Fitting a nanobody to the charged helices of a Tox-SHH protein

A helical surface that mixes arginine, lysine and glutamate with tyrosine, valine and leucine poses an awkward chemical problem. Its charged groups are comfortable in water and need polar partners if they are to be covered, while its oily patches need side chains of matching shape. Our site, on a Tox-SHH domain-containing protein from Candidatus Nucleicultrix amoebiphila, is such a surface, and our binder is a 117-residue nanobody.

The target sequence, which may be one domain of the protein: MGEYRHTGGHHVHAKKAFEGHINYDPKKGFSISNEYMKSLGIDHLKVTSTQRRLFGELAKSGKPNTLKEHTRIAVESLVSGGEGKLTYNQARNIVSKSLKSLKAANVKTPTTIPWNS

The starting nanobody: QVQLVESGGGLVQPGGSLRLSCAASRSISDVDYVGWYRQAPGKERESVASHTLFGTIYYADSVKGRFTISRDNAKNTVYLQMNSLKPEDTAVYYCTTFNVDEEEESWGQGTQVTVSS

Predicted starting complex, target first:
């Protein structure tokens, strides 16, 4: 896992959340490779499907669109979308690395809710 | 930080039941993760059960079907119902909570569970 330009695969924080952010480069987004997910028995499509569902719930909730809410969704998408193949602590540790990467790049606020339709 | 106090531990015969309680010093209704860990002498601390804000529940294979995690948000309390107890369940049991905007978990002091004839 690391920058998308090296790993490909799944952006841990959804890249669509930061479209248009001046400091965001999706090629540097913290990601987990398809090989890593396959080695754990994780279906990447189920992880993304969970993300989409949870962002839909965020959009309906009236809660502010914050990096905290996106971080919650990132953890749950790995836990639930990964169907228990990652423990909560494993998932939060992966997401913590993604969050630190965003903060180091001064990407502190999402610009949109992904898949908001 | 949330302060956590466990209770309900004790000595019980094999096949018996105990209900552990974890009282929180403030609201747990928006806490991302609540969990129970245990540590037997000479062993590493291990996750036993957990519950996420989004409703995902985890049980370790060694306790699945015998233990049930629950929370009562009105009482700010997390429970662990332990049935069909075995000598290998003997450990200090810890309650923990975590929020994604925190750096570290909150931990209780632990409660001893001893399963012996």
């Amino acid at each position: 896992m690391g920058e998308y330009r090296h790993t490909g695969g799944h952006h841990v924080h959804a890249k669509k959340a930061f479209e248009g952010h001046i400091n965001y480069d999706p090629k540097k987004g913290f990601s987990i490779s398809n090989e890593y997910m396959k080695s754990l028995g994780i279906d990447h499509l189920k992880v993304t499907s969970t993300q989409r569902r949870l962002f839909g719930e965020l959009a309906k909730s009236g809660k502010p669109n914050t990096l905290k809410e996106h971080t919650r969704i990132a953890v749950e998408s790995l836990v639930s979308g990964g169907e228990g193949k990652l423990t909560y602590n494993q998932a939060r540790n992966i997401v913590s690395k993604s969050l630190k990467s965003l903060k180091a790049a001064n990407v502190k606020t999402p610009t949109t809710i992904p898949w908001n339709s | 930080q949330v302060q956590l106090v466990e209770s309900g531990g004790g000595l019980v015969q094999p096949g018996g039941s105990l209900r552990l309680s974890c009282a929180a010093s403030r609201s747990i209704s928006d806490v991302d993760y609540v969990g129970w860990y245990r540590q037997a002498p000479g062993k590493e601390r291990e996750s036993v059960a957990s519950h996420t804000l989004f409703g995902t529940i985890y049980y370790a294979d060694s306790v699945k079907g015998r233990f049930t995690i629950s929370r009562d948000n009105a009482k700010n309390t997390v429970y662990l119902q332990m049935n069909s107890l075995k000598p290998e369940d003997t450990a200090v049991y810890y309650c923990t909570t975590f929020n994604v905007d925190e750096e570290e978990e909150s931990w209780g002091q632990g409660t001893q569970v001893t399963v012996s004839s």

All structures and effects on binding described here are computed predictions, not laboratory measurements. Residues are numbered sequentially along each chain, without an antibody scheme. Each mutant is made from, and compared with, the best design so far, which we call the incumbent.

We begin with L53S, in the binder's CDR2 loop, where Leu53 rests against target Arg72. When it comes to this mutation, predicted binding stays about where it was. The serine hydrogen-bonds to Arg72 and binder Phe54 reaches target Ile73, but binder Asp30 loses its bonds to Arg72. Gains and losses may cancel, and the starting design remains the incumbent.

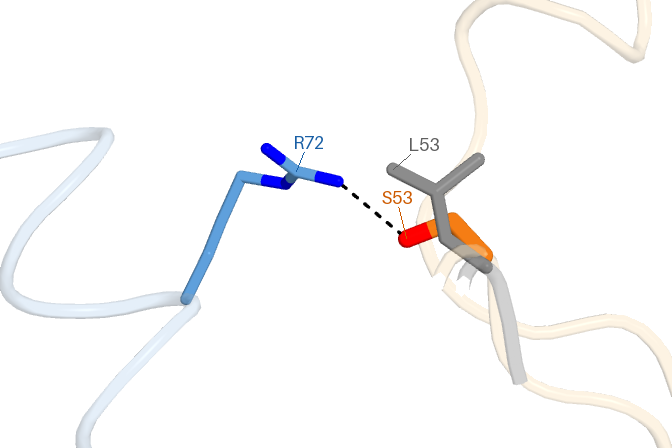
L53S beside target Arg72, with the old side chain in gray, the new one in orange and the target in blue. These views use one predicted model apiece and draw its polar contacts as dashes; the text goes by what most predictions agree on, which may be fewer bonds.

D30S changes CDR1, where Asp30 makes a salt bridge and a backbone hydrogen bond with target Arg72. It likely makes the nanobody a far looser binder, by the model's estimate, and no reliable bound arrangement emerges. Lost charge is a tempting explanation, but L53S gives up the same bonds at no net cost, so those contacts alone cannot account for this.

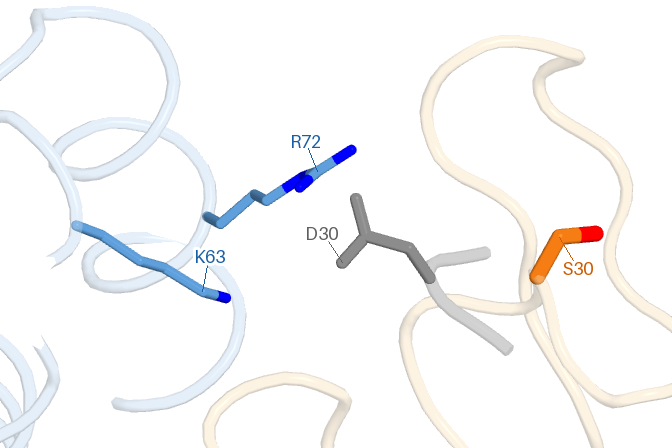
D30S with target Lys63 and Arg72.

D30Y and F54E replace that same aspartate along with CDR2's Phe54, whose ring lies against target Leu54, Arg72 and Glu76. Against the incumbent, the pair is predicted to lose heavily on binding. The model cannot place the binder with confidence. A carboxylate beside Glu76 could be repelled, although the two mutations cannot be separated here.

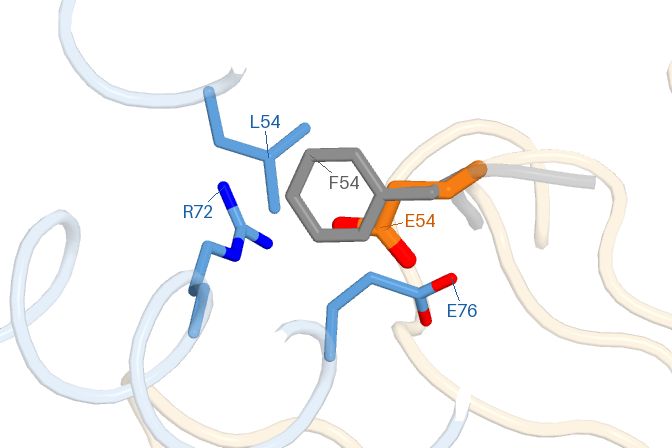
F54E, overlaid on the earlier design's pose, with target Leu54, Arg72 and Glu76.

The next mutant combines D32T and F54M. Asp32, in CDR1, touches target Arg72 and forms a salt bridge with it, and Phe54 contacts the same arginine. Carrying both mutations, the nanobody is predicted to bind far worse than the incumbent. Its position on the target becomes uncertain. Losing a charge, trading a flat ring for a flexible chain, or both could be responsible.

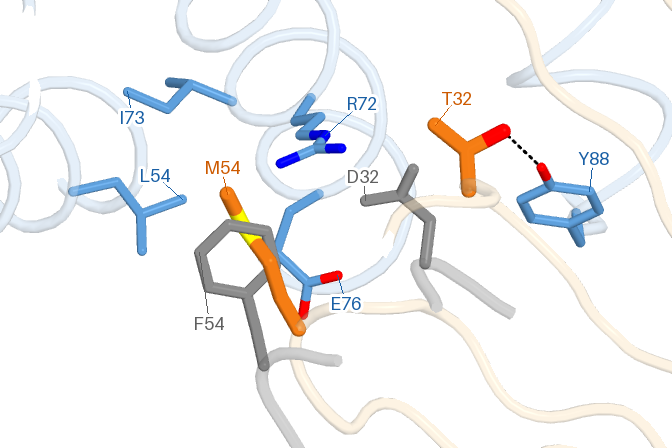
F54M and D32T among target Leu54, Arg72, Ile73, Glu76 and Tyr88.

D32S removes the same acid and comes with V100R in CDR3, where Val100 sits against target Thr71 and Arg72. Per the model, this probably lowers affinity a great deal. There is no trustworthy complex to inspect, but removing a negative charge and adding a positive one plausibly suits the surroundings of Arg72 poorly.

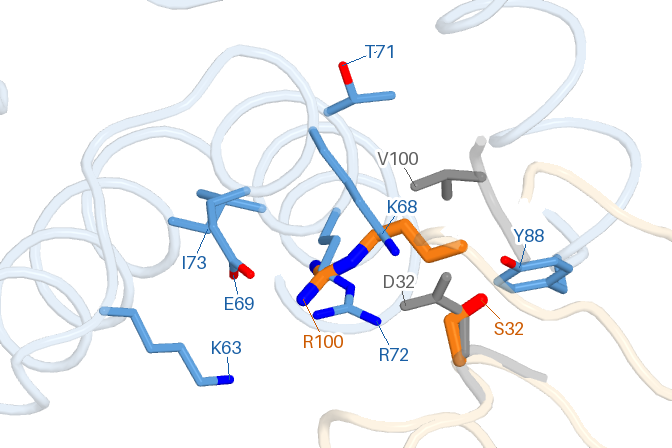
V100R and D32S, overlaid on the earlier design's pose, with target residues including Lys68, Thr71 and Arg72.

L53D puts an acid in place of the leucine that leans on target Arg72. For this mutant, we'd expect binding to be much weaker than the incumbent's. The model settles on no convincing placement. Since serine is tolerated here, the trouble probably lies with aspartate itself, perhaps because binder Asp30 and Asp32 already bring negative charge to that arginine.

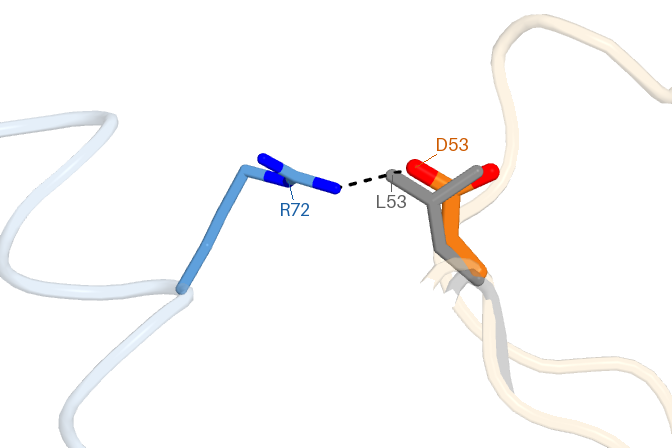
L53D next to target Arg72.

T52L and V100I add hydrophobic bulk to two loops. CDR2's Thr52 hydrogen-bonds to target Glu76 and touches Tyr88, while binder Val100 meets target Thr71 and Arg72. With this pair, predicted binding gets worse. Leu52 contacts target Glu76, Val79 and Tyr88 but loses the hydrogen bond, and Ile100 keeps only Thr71. New backbone hydrogen bonds from binder Phe54 and Gly55 to Glu76 apparently do not make up the difference.

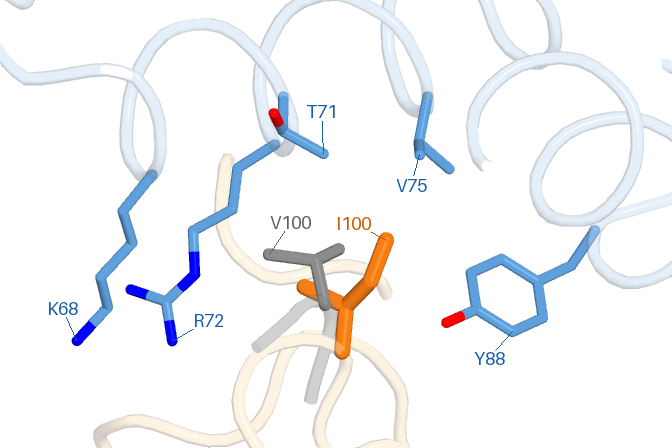
V100I with target Lys68, Thr71, Arg72, Val75 and Tyr88.

D30Y and E105G each replace a salt-bridging acid: Asp30 pairs with target Arg72, and CDR3's Glu105 with target Arg92. Together they are predicted to make a looser binder than the incumbent. Tyr30 only grazes Arg72, and Gly105 has no lasting contact. Binder Val100 gains target Val75 and binder Glu102 makes a backbone hydrogen bond with Arg92, but the missing charges may outweigh these gains.

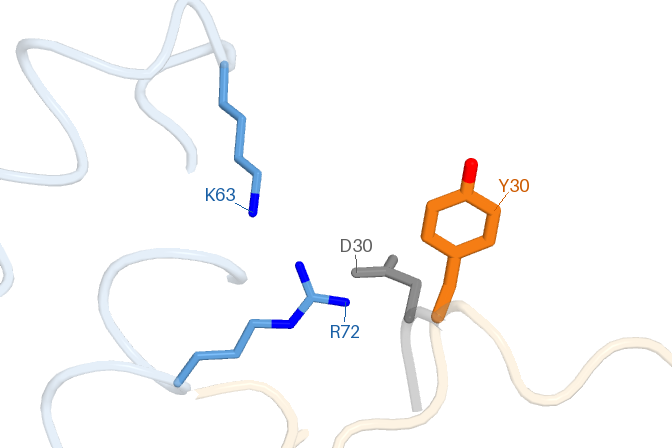
D30Y with target Lys63 and Arg72.

L53N and F54Y add polar groups to neighboring CDR2 residues, both of which touch target Arg72. Against the incumbent, this mutant likely loses on modelled binding, and by a wide margin. The complex is too uncertain to read contacts from, so this result alone cannot say which mutation matters.

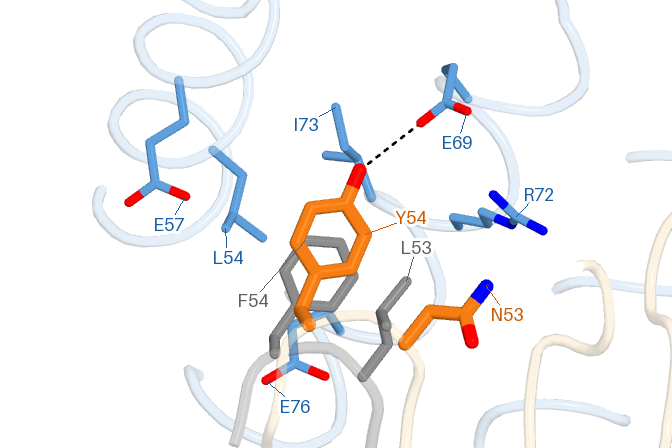
F54Y and L53N with target residues including Leu54, Arg72, Ile73 and Glu76.

D32S now appears alone, replacing one of the acids paired with target Arg72. Carrying it, the nanobody is expected to bind worse than the incumbent. Ser32 merely brushes target Arg72 and Tyr88, and the lost salt bridge is the likely cost. The drop is smaller than with D32S and V100R together, suggesting that the added arginine does harm in that pair.

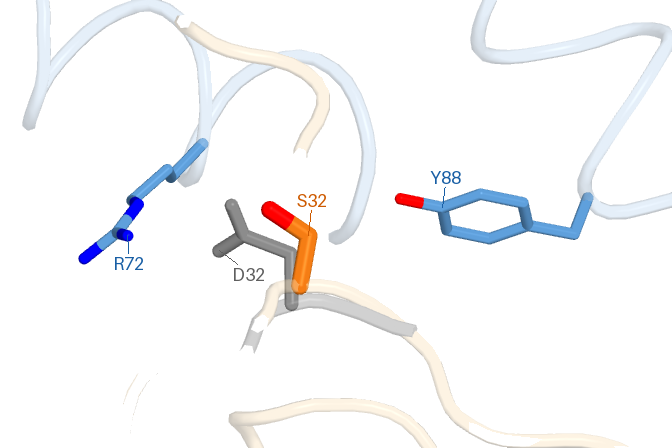
D32S with target Arg72 and Tyr88.

F54Y alone adds a hydroxyl to the ring lying against target Leu54, Arg72 and Glu76. Per the model, it probably lowers affinity sharply, leaving no dependable bound structure. The spot may lack room or a partner for the hydroxyl. This mutation would be enough to explain the outcome of its pairing with L53N.

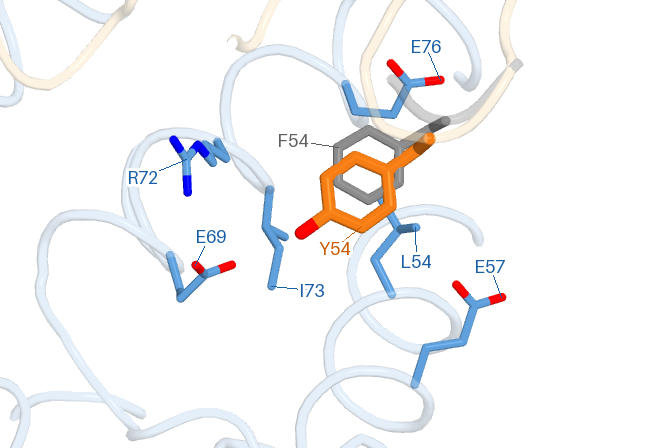
F54Y with target Leu54, Glu57, Glu69, Arg72, Ile73 and Glu76.

L53N and V100I alter two hydrophobic residues that touch target Arg72, with Val100 also meeting target Thr71. We'd expect this mutant's binding to be weaker than the incumbent's. Asn53 finds no stable partner, Ile100 holds only Arg72, and binder Asp30 loses its bonds to that arginine. Either mutation could contribute, though in both mutants containing it, isoleucine keeps just part of valine's footprint.

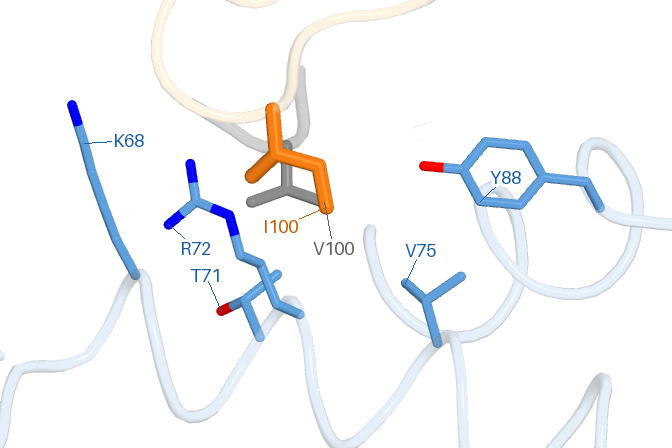
V100I amid target Lys68, Thr71, Arg72, Val75 and Tyr88.

V100T keeps the branched shape that sits against target Thr71 and Arg72 but swaps a methyl for a hydroxyl. Here, computed binding gets worse. Thr100 lets go of Thr71, and among other shifts binder Asp101 takes up a salt bridge with Arg72 as binder Asp30 loses its own. With size nearly unchanged, the likely lesson is that this position prefers a nonpolar side chain.

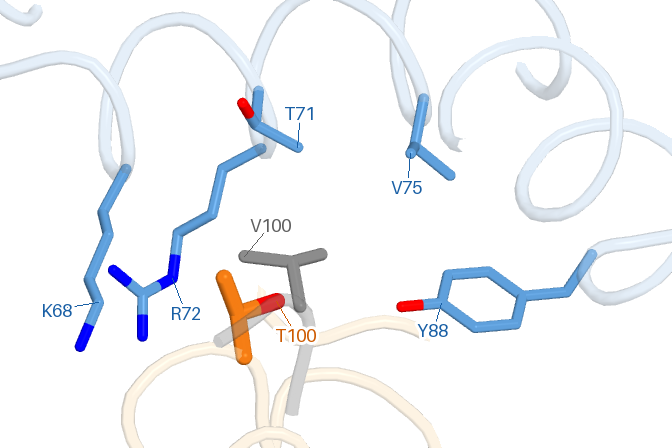
V100T with target Lys68, Thr71, Arg72, Val75 and Tyr88.

Y33G removes the CDR1 ring that rests on target Tyr88. In the model, this likely makes the nanobody a looser binder. Gly33 has no consistent contact, and the salt bridge from binder Asp30 to target Arg72 goes too. New contacts, including binder Ser50 against Tyr88, seem an incomplete substitute for a broad aromatic surface.

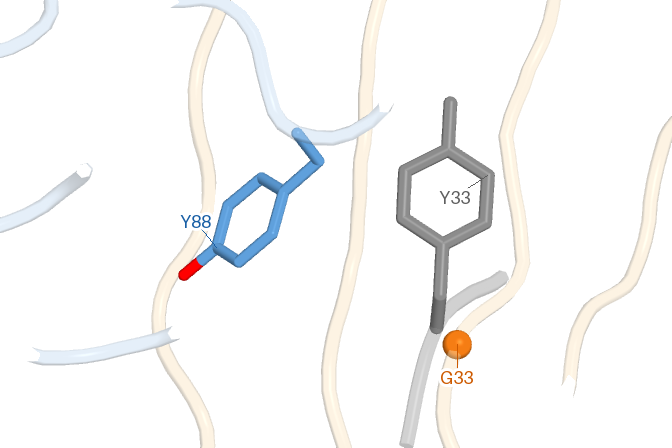
Y33G beside target Tyr88.

L53S returns with Y58N, also in CDR2. Leu53 leans on target Arg72, while Tyr58 has no persistent contact with the target. Against the incumbent, the pair is predicted to win on binding. Ser53 again hydrogen-bonds to Arg72 as binder Asp30 releases it, Asn58 lightly brushes target Val79 and Gly84, and binder Thr56 gains contact with target Ser80.

Because L53S alone is a tie, the gain appears to need Y58N, either by itself or in concert with the serine. Perhaps the smaller residue lets the loop settle closer. Both mutations are carried forward in the new incumbent.

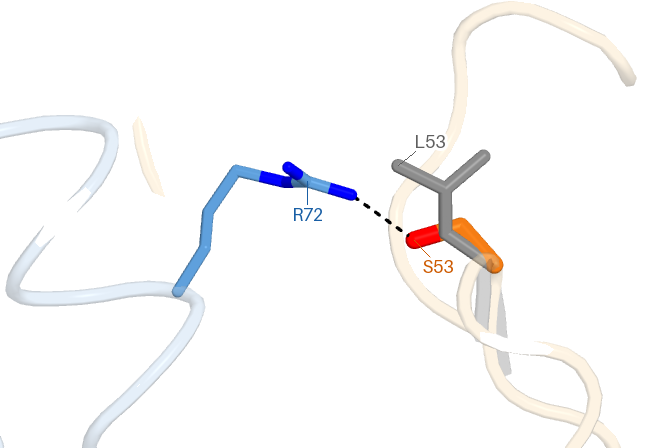
L53S with target Arg72.

On this background, T56D replaces the CDR2 threonine that hydrogen-bonds to target Glu76 and touches Ser80. Carrying it, the nanobody is predicted to bind far worse than the incumbent, and it cannot be placed reliably. A hydroxyl can donate a hydrogen bond to glutamate, whereas a second carboxylate probably repels it.

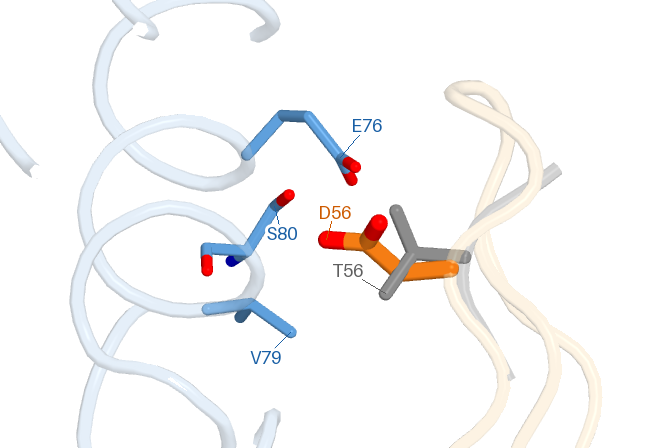
T56D, overlaid on the earlier design's pose, with target Glu76, Val79 and Ser80.

Y33H and T52S shrink two residues that touch target Tyr88, of which Thr52 also bonds to target Glu76. Per the model, they probably cause a large fall in affinity. Yet His33 and Ser52 keep those contacts, and only the one between binder Thr56 and target Ser80 disappears. The contacts do not explain a loss this large.

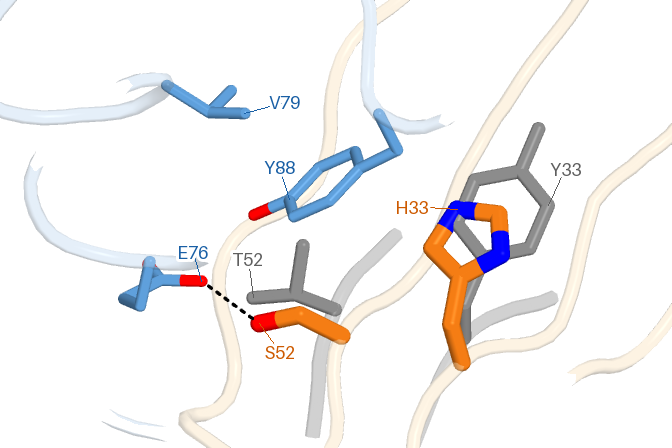
T52S and Y33H with target Glu76, Val79 and Tyr88.

Y33W puts a larger ring where Tyr33 meets target Tyr88. For this mutant, we'd expect far weaker binding than the incumbent's. No well-defined complex results. Tryptophan may be too bulky, and with glycine also unfavorable, tyrosine seems well sized for the space.

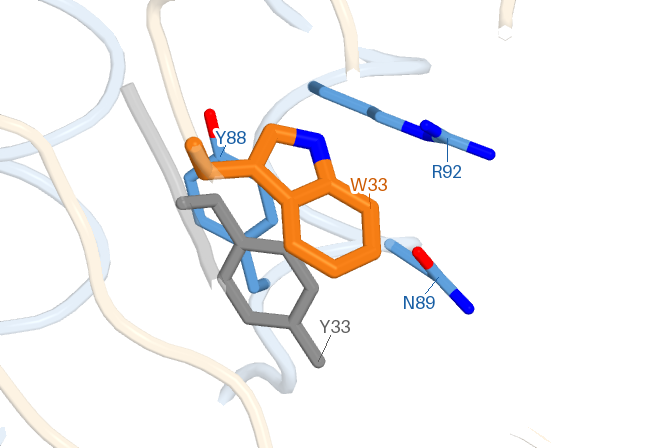
Y33W with target Tyr88, Asn89 and Arg92.

F98A cuts a CDR3 side chain that lies against target Tyr88 and Arg92 down to a methyl group. With this mutation, predicted binding gets much better. Ala98 still touches Arg92, binder Asn99 and Glu102 gain backbone hydrogen bonds with that arginine, and binder Val100 reaches target Val75. The ring may have been holding the rest of the loop away from the target. This mutant becomes the incumbent.

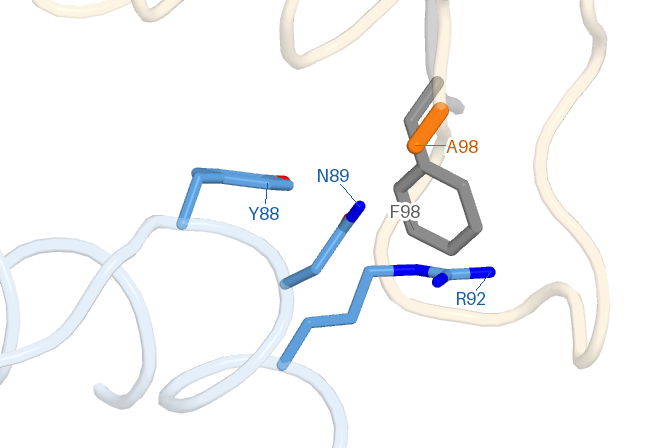
F98A with target Tyr88, Asn89 and Arg92.

The best design overall carries L53S, Y58N and F98A. It is predicted to bind far better than the starting nanobody, with a confidently modelled interface.

Its sequence: QVQLVESGGGLVQPGGSLRLSCAASRSISDVDYVGWYRQAPGKERESVASHTSFGTINYADSVKGRFTISRDNAKNTVYLQMNSLKPEDTAVYYCTTANVDEEEESWGQGTQVTVSS

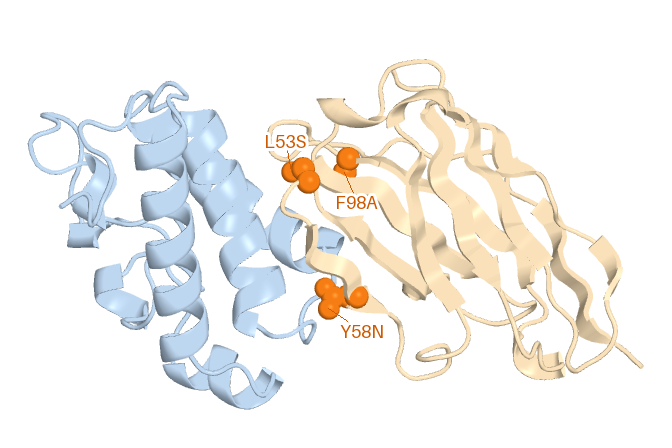
The final complex, with the target in pale blue, the binder in pale orange and the side chains changed by L53S, Y58N and F98A as orange spheres.

So what does this target want? The predictions favor surrounding its Arg72 with mixed chemistry from the binder: an acid at position 32, a serine or leucine at 53, a plain phenyl ring at 54 and a compact, nonpolar valine at 100. Binder Asp30 is worth keeping too, although it has no steady target contact in the final complex. Target Glu76 is served by the neutral hydroxyls of binder Thr52 and Thr56, and target Tyr88 by binder Tyr33.

Around target Arg92, the predictions favor a small residue at binder position 98, with backbone hydrogen bonds from CDR3 and a salt bridge from Glu105. In the final model, binder Asp101 and Glu103 also pair with target Lys68 and Lys100, respectively, and the binder's framework Tyr37 hydrogen-bonds to target Asn89. Asparagine is favored over tyrosine at binder position 58, at least alongside Ser53.

The binder changes to avoid, on these predictions, are aspartate at 53 or 56, serine at 30 or 32, a hydroxyl at 54 or 100, and glycine or tryptophan at 33. This site appears to reward acids only in particular places, and to welcome a smaller side chain where that lets the rest of a loop reach the target.